An arginine sits partway along a helix of Killer protein, its long, positively charged side chain in the middle of the site we are going to explore. Facing it is a helical minibinder of 93 residues, which we change one swap at a time. Every structure and every effect on binding here comes from computation, and none from measurement.

Here is the target: MAIVSFKHKGLKLFYTTGSTKAIRPDHVKKLRVILTALTSATTPDMLRAPAFKMHPLKGELTGYYSIWVNGNWRVTFRFIGTDVELVDYQDYH

And here is the starting binder: GKKKRDEKEEKEIIPRFMAEFISALAEIEEDGPDDMSPKQMRRFFSKQLKKFKKRIKKAGGSTKVRKRVIRYLMEIFMEFMEEMEKEEKEKKQ

Backbone model:
């Protein structure tokens, strides 16, 4: 039950220091909730909050999950045991 | 047996209440005051925890499972407050 790695450097900086330099201001509050949940969860079922619109990804990203942030923005990640890894934060056009 | 019942309850009850609590946090961050203070968040948590304690009792399960759910909710709150405090310190600098 921890986030062990990030793909997005700005999100990592936000998580570790609280700096929002690389985070859209209107996403800060939602990302705080998402990161809290990713740190606390040990299974995907714990992340099935309606506000997250979580779903598994397919194709090249099989094994990853997507959580909705706002508009086209998503947080993606994968479980490794009871931890979360490779957390990314992307605009999906 | 008793052990299998506890495992089923843990697989069903714990993720449900964690997901519901995370969803409640997400709704407050989206629809509530833009800059909820740590004091306001503690009051929100206290109210939500009281509601979840009642619902956990009504959902059944062993005393062991109920205590575990409450512990997970407390851990979610502690993590959320730590992230909130990081942001507050960063804004002051």
């Amino acid at each position: 039950m921890a986030i062990v790695s990030f793909k997005h450097k700005g999100l990592k900086l936000f998580y570790t220091t609280g700096s929002t330099k690389a985070i859209r201001p209107d996403h800060v509050k939602k990302l705080r909730v998402i990161l809290t949940a990713l740190t606390s969860a040990t299974t995907p079922d714990m992340l099935r909050a309606p506000a997250f619109k979580m779903h598994p990804l397919k194709g090249e990203l099989t094994g990853y999950y997507s959580i909705w942030v706002n508009g086209n923005w998503r947080v993606t990640f994968r479980f490794i045991g009871t931890d979360v890894e490779l957390v990314d934060y992307q605009d999906y056009h | 047996g008793k052990k299998k019942r506890d495992e089923k309850e843990e697989k069903e009850i714990i993720p449900r209440f964690m997901a519901e609590f995370i969803s409640a946090l997400a709704e407050i961050e989206e629809d509530g005051p833009d800059d909820m203070s740590p004091k306001q968040m503690r009051r929100f948590f206290s109210k939500q925890l009281k509601k979840f304690k009642k619902r956990i009792k009504k959902a059944g399960g062993s005393t062991k499972v109920r205590k575990r759910v409450i512990r997970y909710l407390m851990e979610i709150f502690m993590e959320f407050m730590e992230e909130m405090e990081k942001e507050e310190k960063e804004k002051k600098q």

That arginine is the target's R32. The binder's first helix lies across the target from M46 to K29, while its third runs past T36 and R32 toward Y15. We compare each mutant with the parent sequence, meaning the best design up to that point.

## Mutant 1: I22M

We begin in the binder's first helix with I22M. The isoleucine rests against the target's A37, A49 and F52.

The predicted effect is strongly negative. Methionine keeps A37 and F52 and reaches V33 and T36, but lets go of A49. Both side chains are hydrophobic, so shape is the likely issue: a compact, branched residue seems to fit better than a long, flexible one.

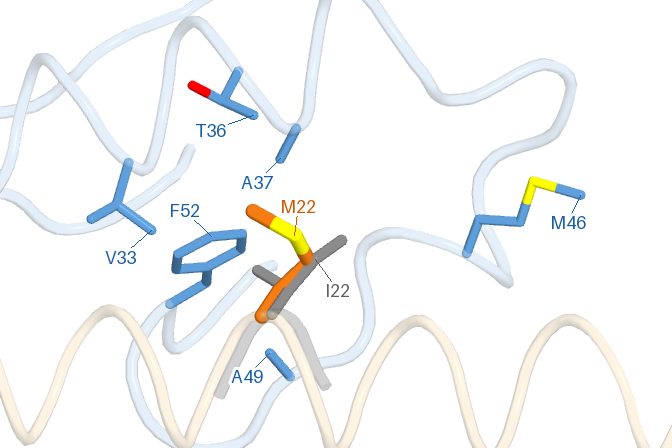
I22M beside the target's A37, A49 and F52, with the old side chain in gray, the new one in orange and target residues in blue. These views use one predicted model apiece and draw its polar contacts as dashes; the discussion ignores those that don't recur across predictions.

## Mutant 2: S23N

Next door is S23N, replacing a serine that only grazes the target's A49, P50 and A51.

Here the predicted effect is large and positive. Asparagine settles against A49 and P50 and forms a hydrogen bond to the backbone of A51. Its longer amide probably bridges a gap that serine cannot. S23N joins the parent sequence.

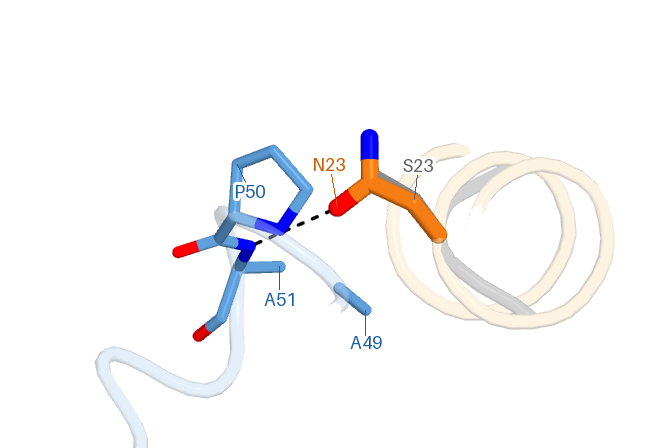
S23N with the target's A49, P50 and A51.

## Mutant 3: A26Y

A26Y comes one helical turn along, where alanine makes faint contact with the target's V33 and A51.

The swap has a strongly negative predicted effect. Tyrosine does touch A51 and hydrogen-bond to the target's K30, but over on the third helix, the binder's E87 loses the target's F14 and G18. The ring may be too bulky, shifting the whole binder.

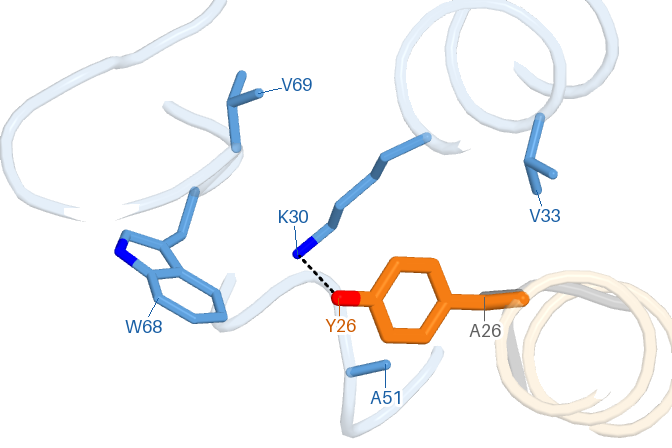
A26Y with the target's K30, V33 and A51.

## Mutant 4: E29F

Now take E29F. This glutamate lies against the target's K29 and V33 and forms a salt bridge with R32.

The predicted effect is negative, and by a wide margin. Phenylalanine still touches K29 and V33, and the binder's E30 picks up a salt bridge to the target's K30, but the link from this position to R32 is gone. The arginine presumably needs a polar partner here.

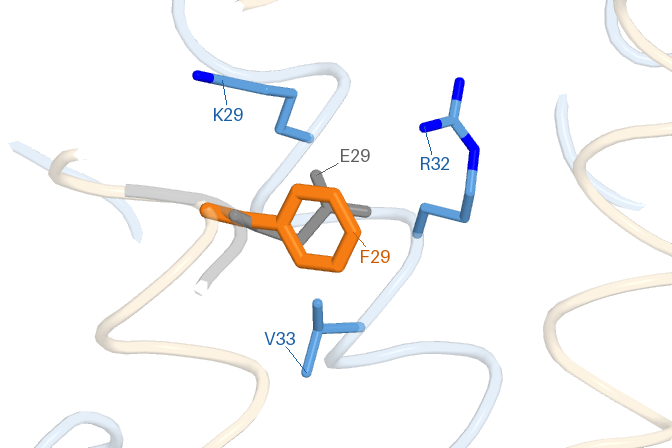
E29F with the target's K29, R32 and V33.

## Mutant 5: I76A

We cross to the third helix for I76A. The isoleucine hardly brushes the target's T36 and S40.

In the prediction, the effect is sharply negative, and the binder cannot be placed reliably on the target. Such light contacts don't explain that. Perhaps the isoleucine supports the binder's own helical packing.

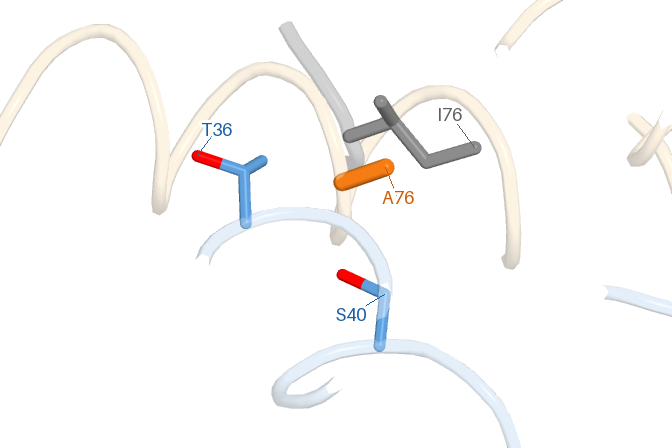
I76A near the target's T36 and S40.

## Mutant 6: P15F

P15F takes us to the far end of the site, where the binder's proline nestles against the target's D45 and M46.

We get a large negative predicted effect. The binding geometry becomes uncertain, so we have no trustworthy new contacts to read. One possibility is that a big aromatic ring simply lacks room.

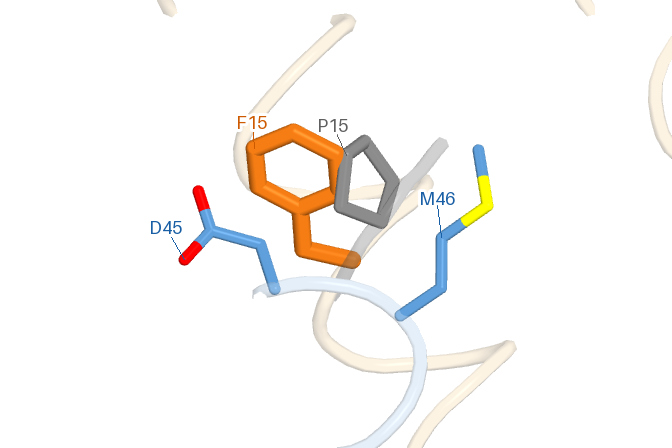
P15F, laid onto the earlier design's pose, with the target's D45 and M46.

## Mutant 7: F80R

With F80R we change a third-helix ring that lies on the target's R32 and T36.

The predicted effect is plainly negative. The new arginine still touches R32, bringing two positive charges close together, and it loses T36. The binder's E29 also gives up its salt bridge to R32. Despite a few contacts gained elsewhere, repulsion and the missing hydrophobic ring probably both take a toll.

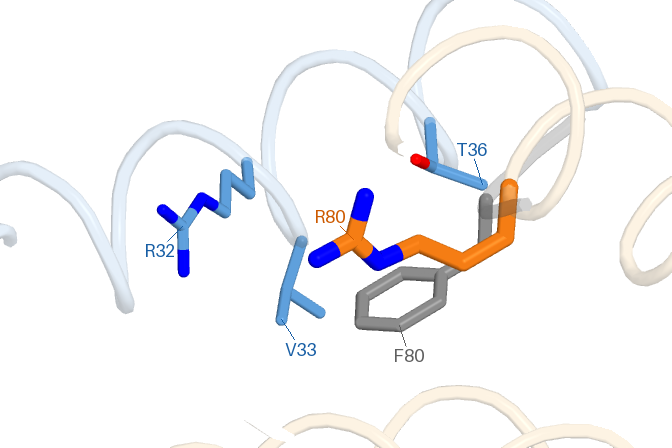
F80R with the target's R32, V33 and T36.

## Mutant 8: L25E

Back on the first helix, we try L25E. In the parent sequence, this leucine is only lightly in touch with the target's V33.

The predicted effect is heavily negative, with no dependable arrangement of the complex. The contacts alone don't tell us why. A charge may be costly beside a valine, or the leucine may help hold the binder together.

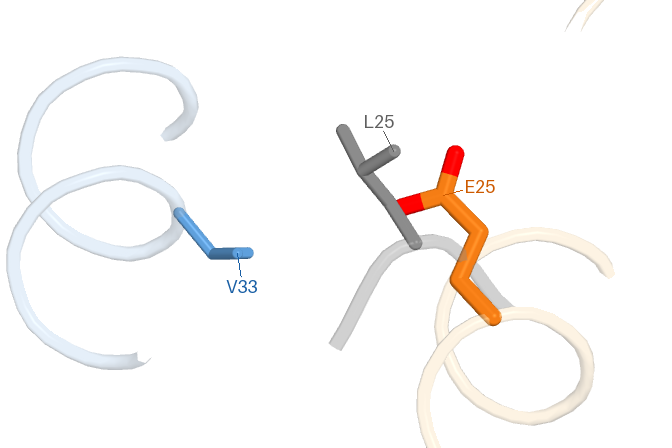
L25E, laid onto the earlier design's pose, with the target's V33.

## Mutant 9: E87D

E87D shortens a third-helix acid by one carbon. The glutamate touches the target's F14 and G18 and makes a salt bridge with R32.

This has a clearly negative predicted effect. Aspartate keeps the salt bridge but no longer reaches F14 or G18. So length appears to matter even when charge is preserved.

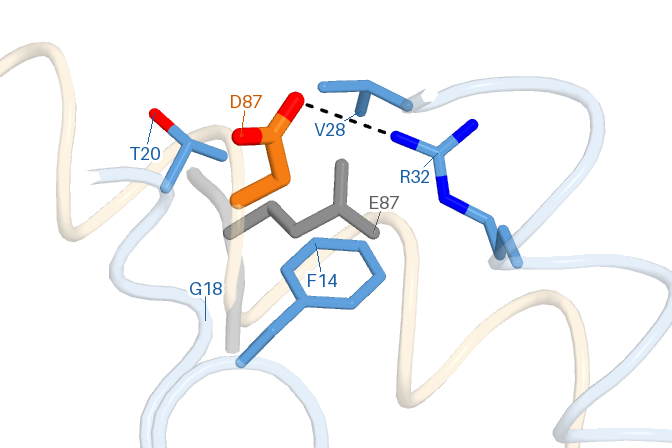
E87D with the target's F14, G18 and R32.

## Mutant 10: E83I

A turn earlier on that helix comes E83I. This glutamate leans on the target's R32 without forming a salt bridge.

The predicted effect is clearly positive. Isoleucine retains R32 and adds the target's Y15 and L35, although the binder's E79 slips off T36. An arginine has a hydrocarbon stem, and together with the tyrosine and leucine it likely offers a surface better suited to a nonpolar residue. The parent sequence now carries S23N+E83I.

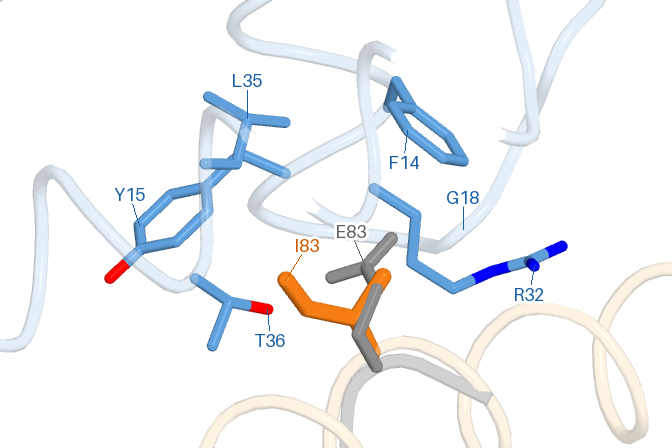
E83I with the target's Y15, R32 and L35.

## Mutant 11: E79I

E79I makes the same substitution another turn back, where the glutamate contacts the target's T39.

The predicted effect is neutral. Isoleucine spreads over T36, T39 and S40, while the binder's E87 loses the target's G18. These small polar residues may offer little reward for hydrophobic cover, and we keep the glutamate.

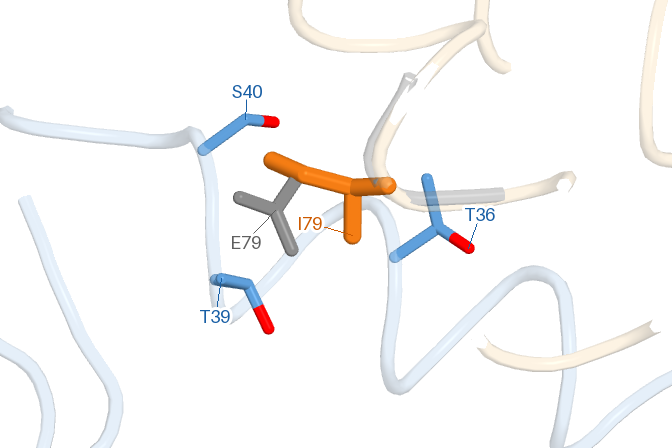
E79I with the target's T36, T39 and S40.

## Mutant 12: F80S

We return to the phenylalanine over the target's R32 and T36, this time with F80S.

For this mutant the predicted effect is very negative. Serine loses R32 and scarcely reaches T36, and the binder's I83 comes away from the target's L35. Since arginine also does poorly here, the broad nonpolar ring itself seems important, perhaps by seating its neighbours too.

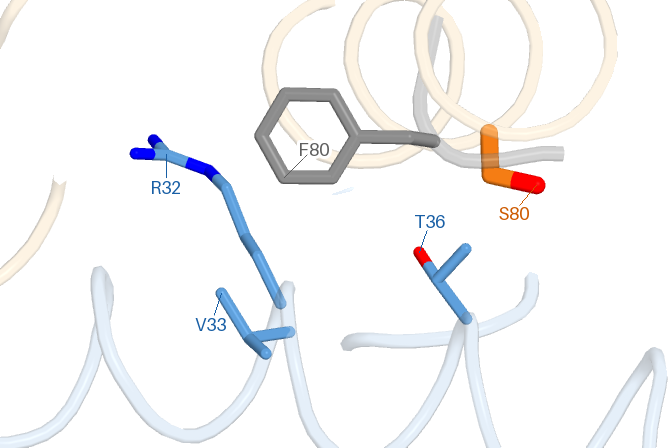
F80S with the target's R32, V33 and T36.

## Mutant 13: E90Y

Near the binder's C terminus we have E90Y. The glutamate sits against the target's loop residues G18 and S19.

Predicted binding is essentially unchanged. Tyrosine touches the same residues, while the binder's K86 loses the target's T17. This edge of the site seems indifferent to acid or ring, and the parent sequence stands.

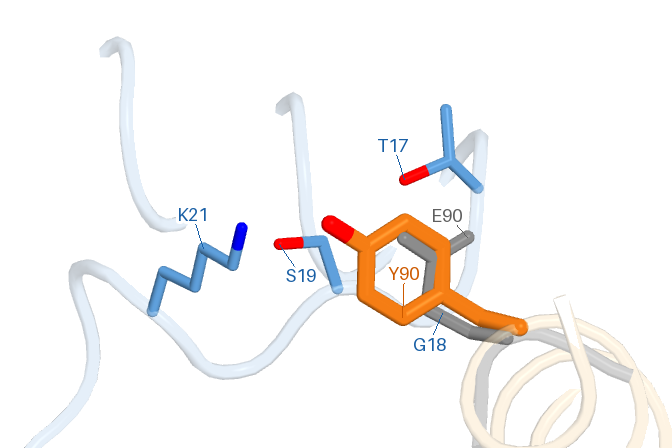
E90Y with the target's G18 and S19.

## Mutant 14: P15I

P15I revisits the proline beside the target's D45 and M46.

The predicted effect is negligible. Isoleucine holds both contacts and adds T43, though the binder's A19 loses the target's R48. Proline evidently isn't essential, which supports the idea that phenylalanine's trouble is its size or shape. With nothing gained, proline stays.

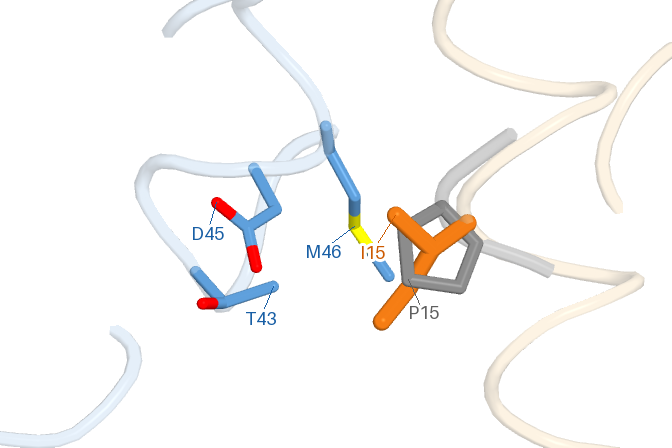
P15I with the target's T43, D45 and M46.

## Mutant 15: A19H

Now A19H, at a first-helix alanine that touches the target's R48.

The predicted effect comes out distinctly negative. Histidine contacts M46, R48 and A49 and hydrogen-bonds to the backbone of D45. But the binder's P15 loses D45, and its N23 loses A49. The larger side chain may win its contacts by pushing its neighbours out of place.

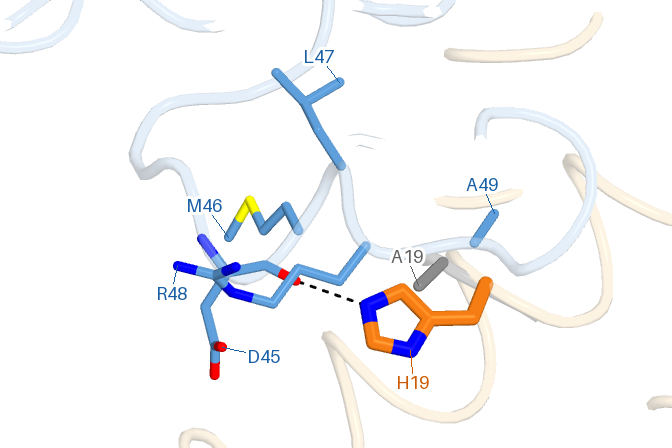
A19H with the target's D45, M46, R48 and A49.

## Mutant 16: E75F

E75F alters a third-helix glutamate that just skims the target's M1.

We see no appreciable predicted effect. Phenylalanine lies against M1 and S40, but this spot may be too peripheral for that to count. The swap is not carried forward.

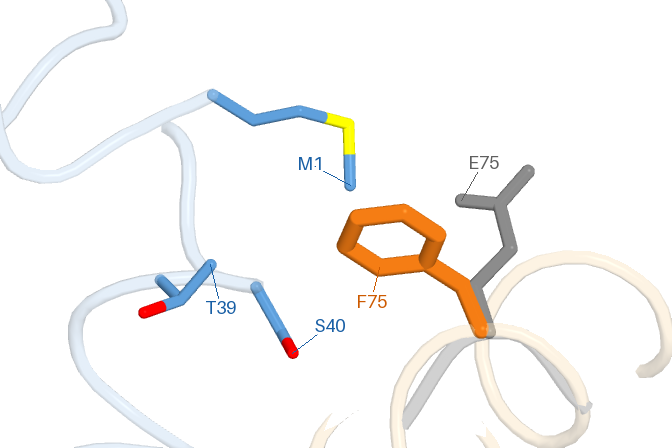
E75F with the target's M1, T39 and S40.

## Mutant 17: E29Q

With E29Q we remove the charge from the glutamate that touches the target's K29 and V33 and pairs with R32.

The predicted effect is about nil. Glutamine keeps V33, loses K29 and replaces the salt bridge with a hydrogen bond to R32. Set beside the phenylalanine mutant, this suggests that a polar partner matters more than a full charge. The parent sequence keeps E29.

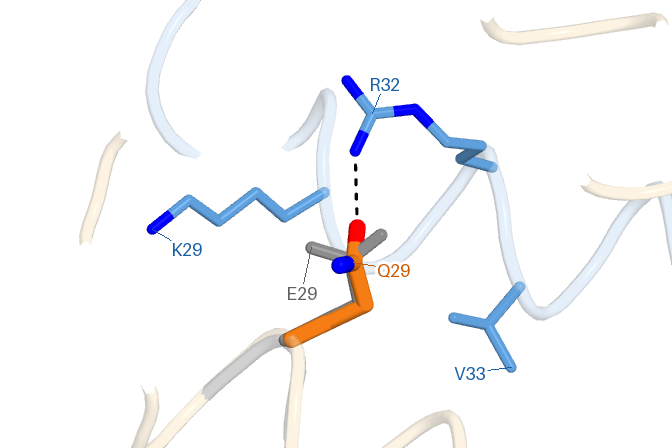
E29Q with the target's K29, R32 and V33.

## Mutant 18: E79T

E79T returns to the glutamate on the target's T39.

Its predicted effect is neutral. Threonine touches T36 and T39, and the binder's E87 again loses the target's G18. Glutamate, isoleucine and threonine all fare alike, so the position looks permissive, and we leave it alone.

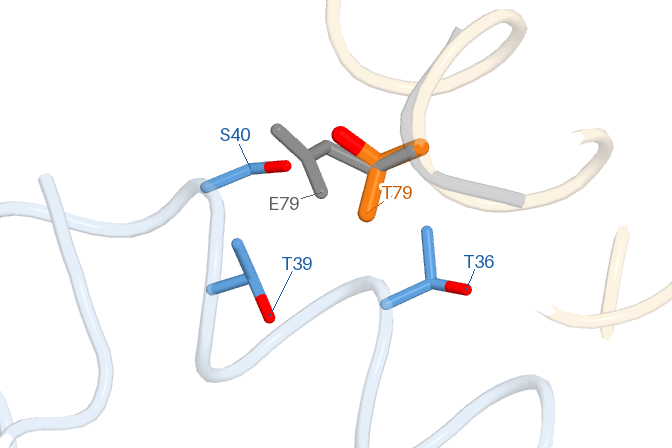
E79T with the target's T36, T39 and S40.

## What the target asks for

The best design is S23N+E83I. Its modelled interface is confident, and its predicted binding is far better than at the start.

Here is its sequence: GKKKRDEKEEKEIIPRFMAEFINALAEIEEDGPDDMSPKQMRRFFSKQLKKFKKRIKKAGGSTKVRKRVIRYLMEIFMEFMEIMEKEEKEKKQ

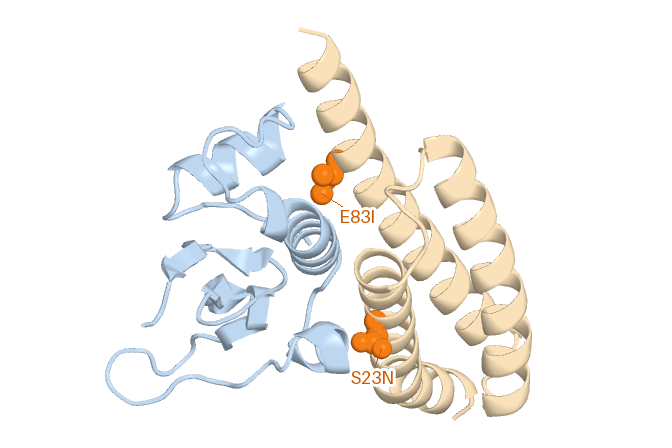
The final complex, with the target in pale blue, the binder in pale orange and the S23N+E83I side chains as orange spheres.

The predictions favor surrounding the target's R32 with both polar and nonpolar partners. On the binder, that means glutamate or glutamine at 29, a full-length glutamate at 87, phenylalanine at 80 and isoleucine at 83, which also reaches the target's Y15 and L35.

Along the first helix, they favor isoleucine at 22 against the target's A37 and F52, and asparagine at 23 for the backbone of A51. The binder's L25 and I76 are worth keeping despite their modest contacts, whereas positions 75, 79 and 90 tolerate the swaps tried.

What they disfavor is a positive charge or a small polar residue at binder position 80, an acid at 25, and aromatic bulk at 15, 19, 26 or 29. On this target, an added contact is expected to help only when the side chain suits its surroundings and leaves the important existing contacts in place.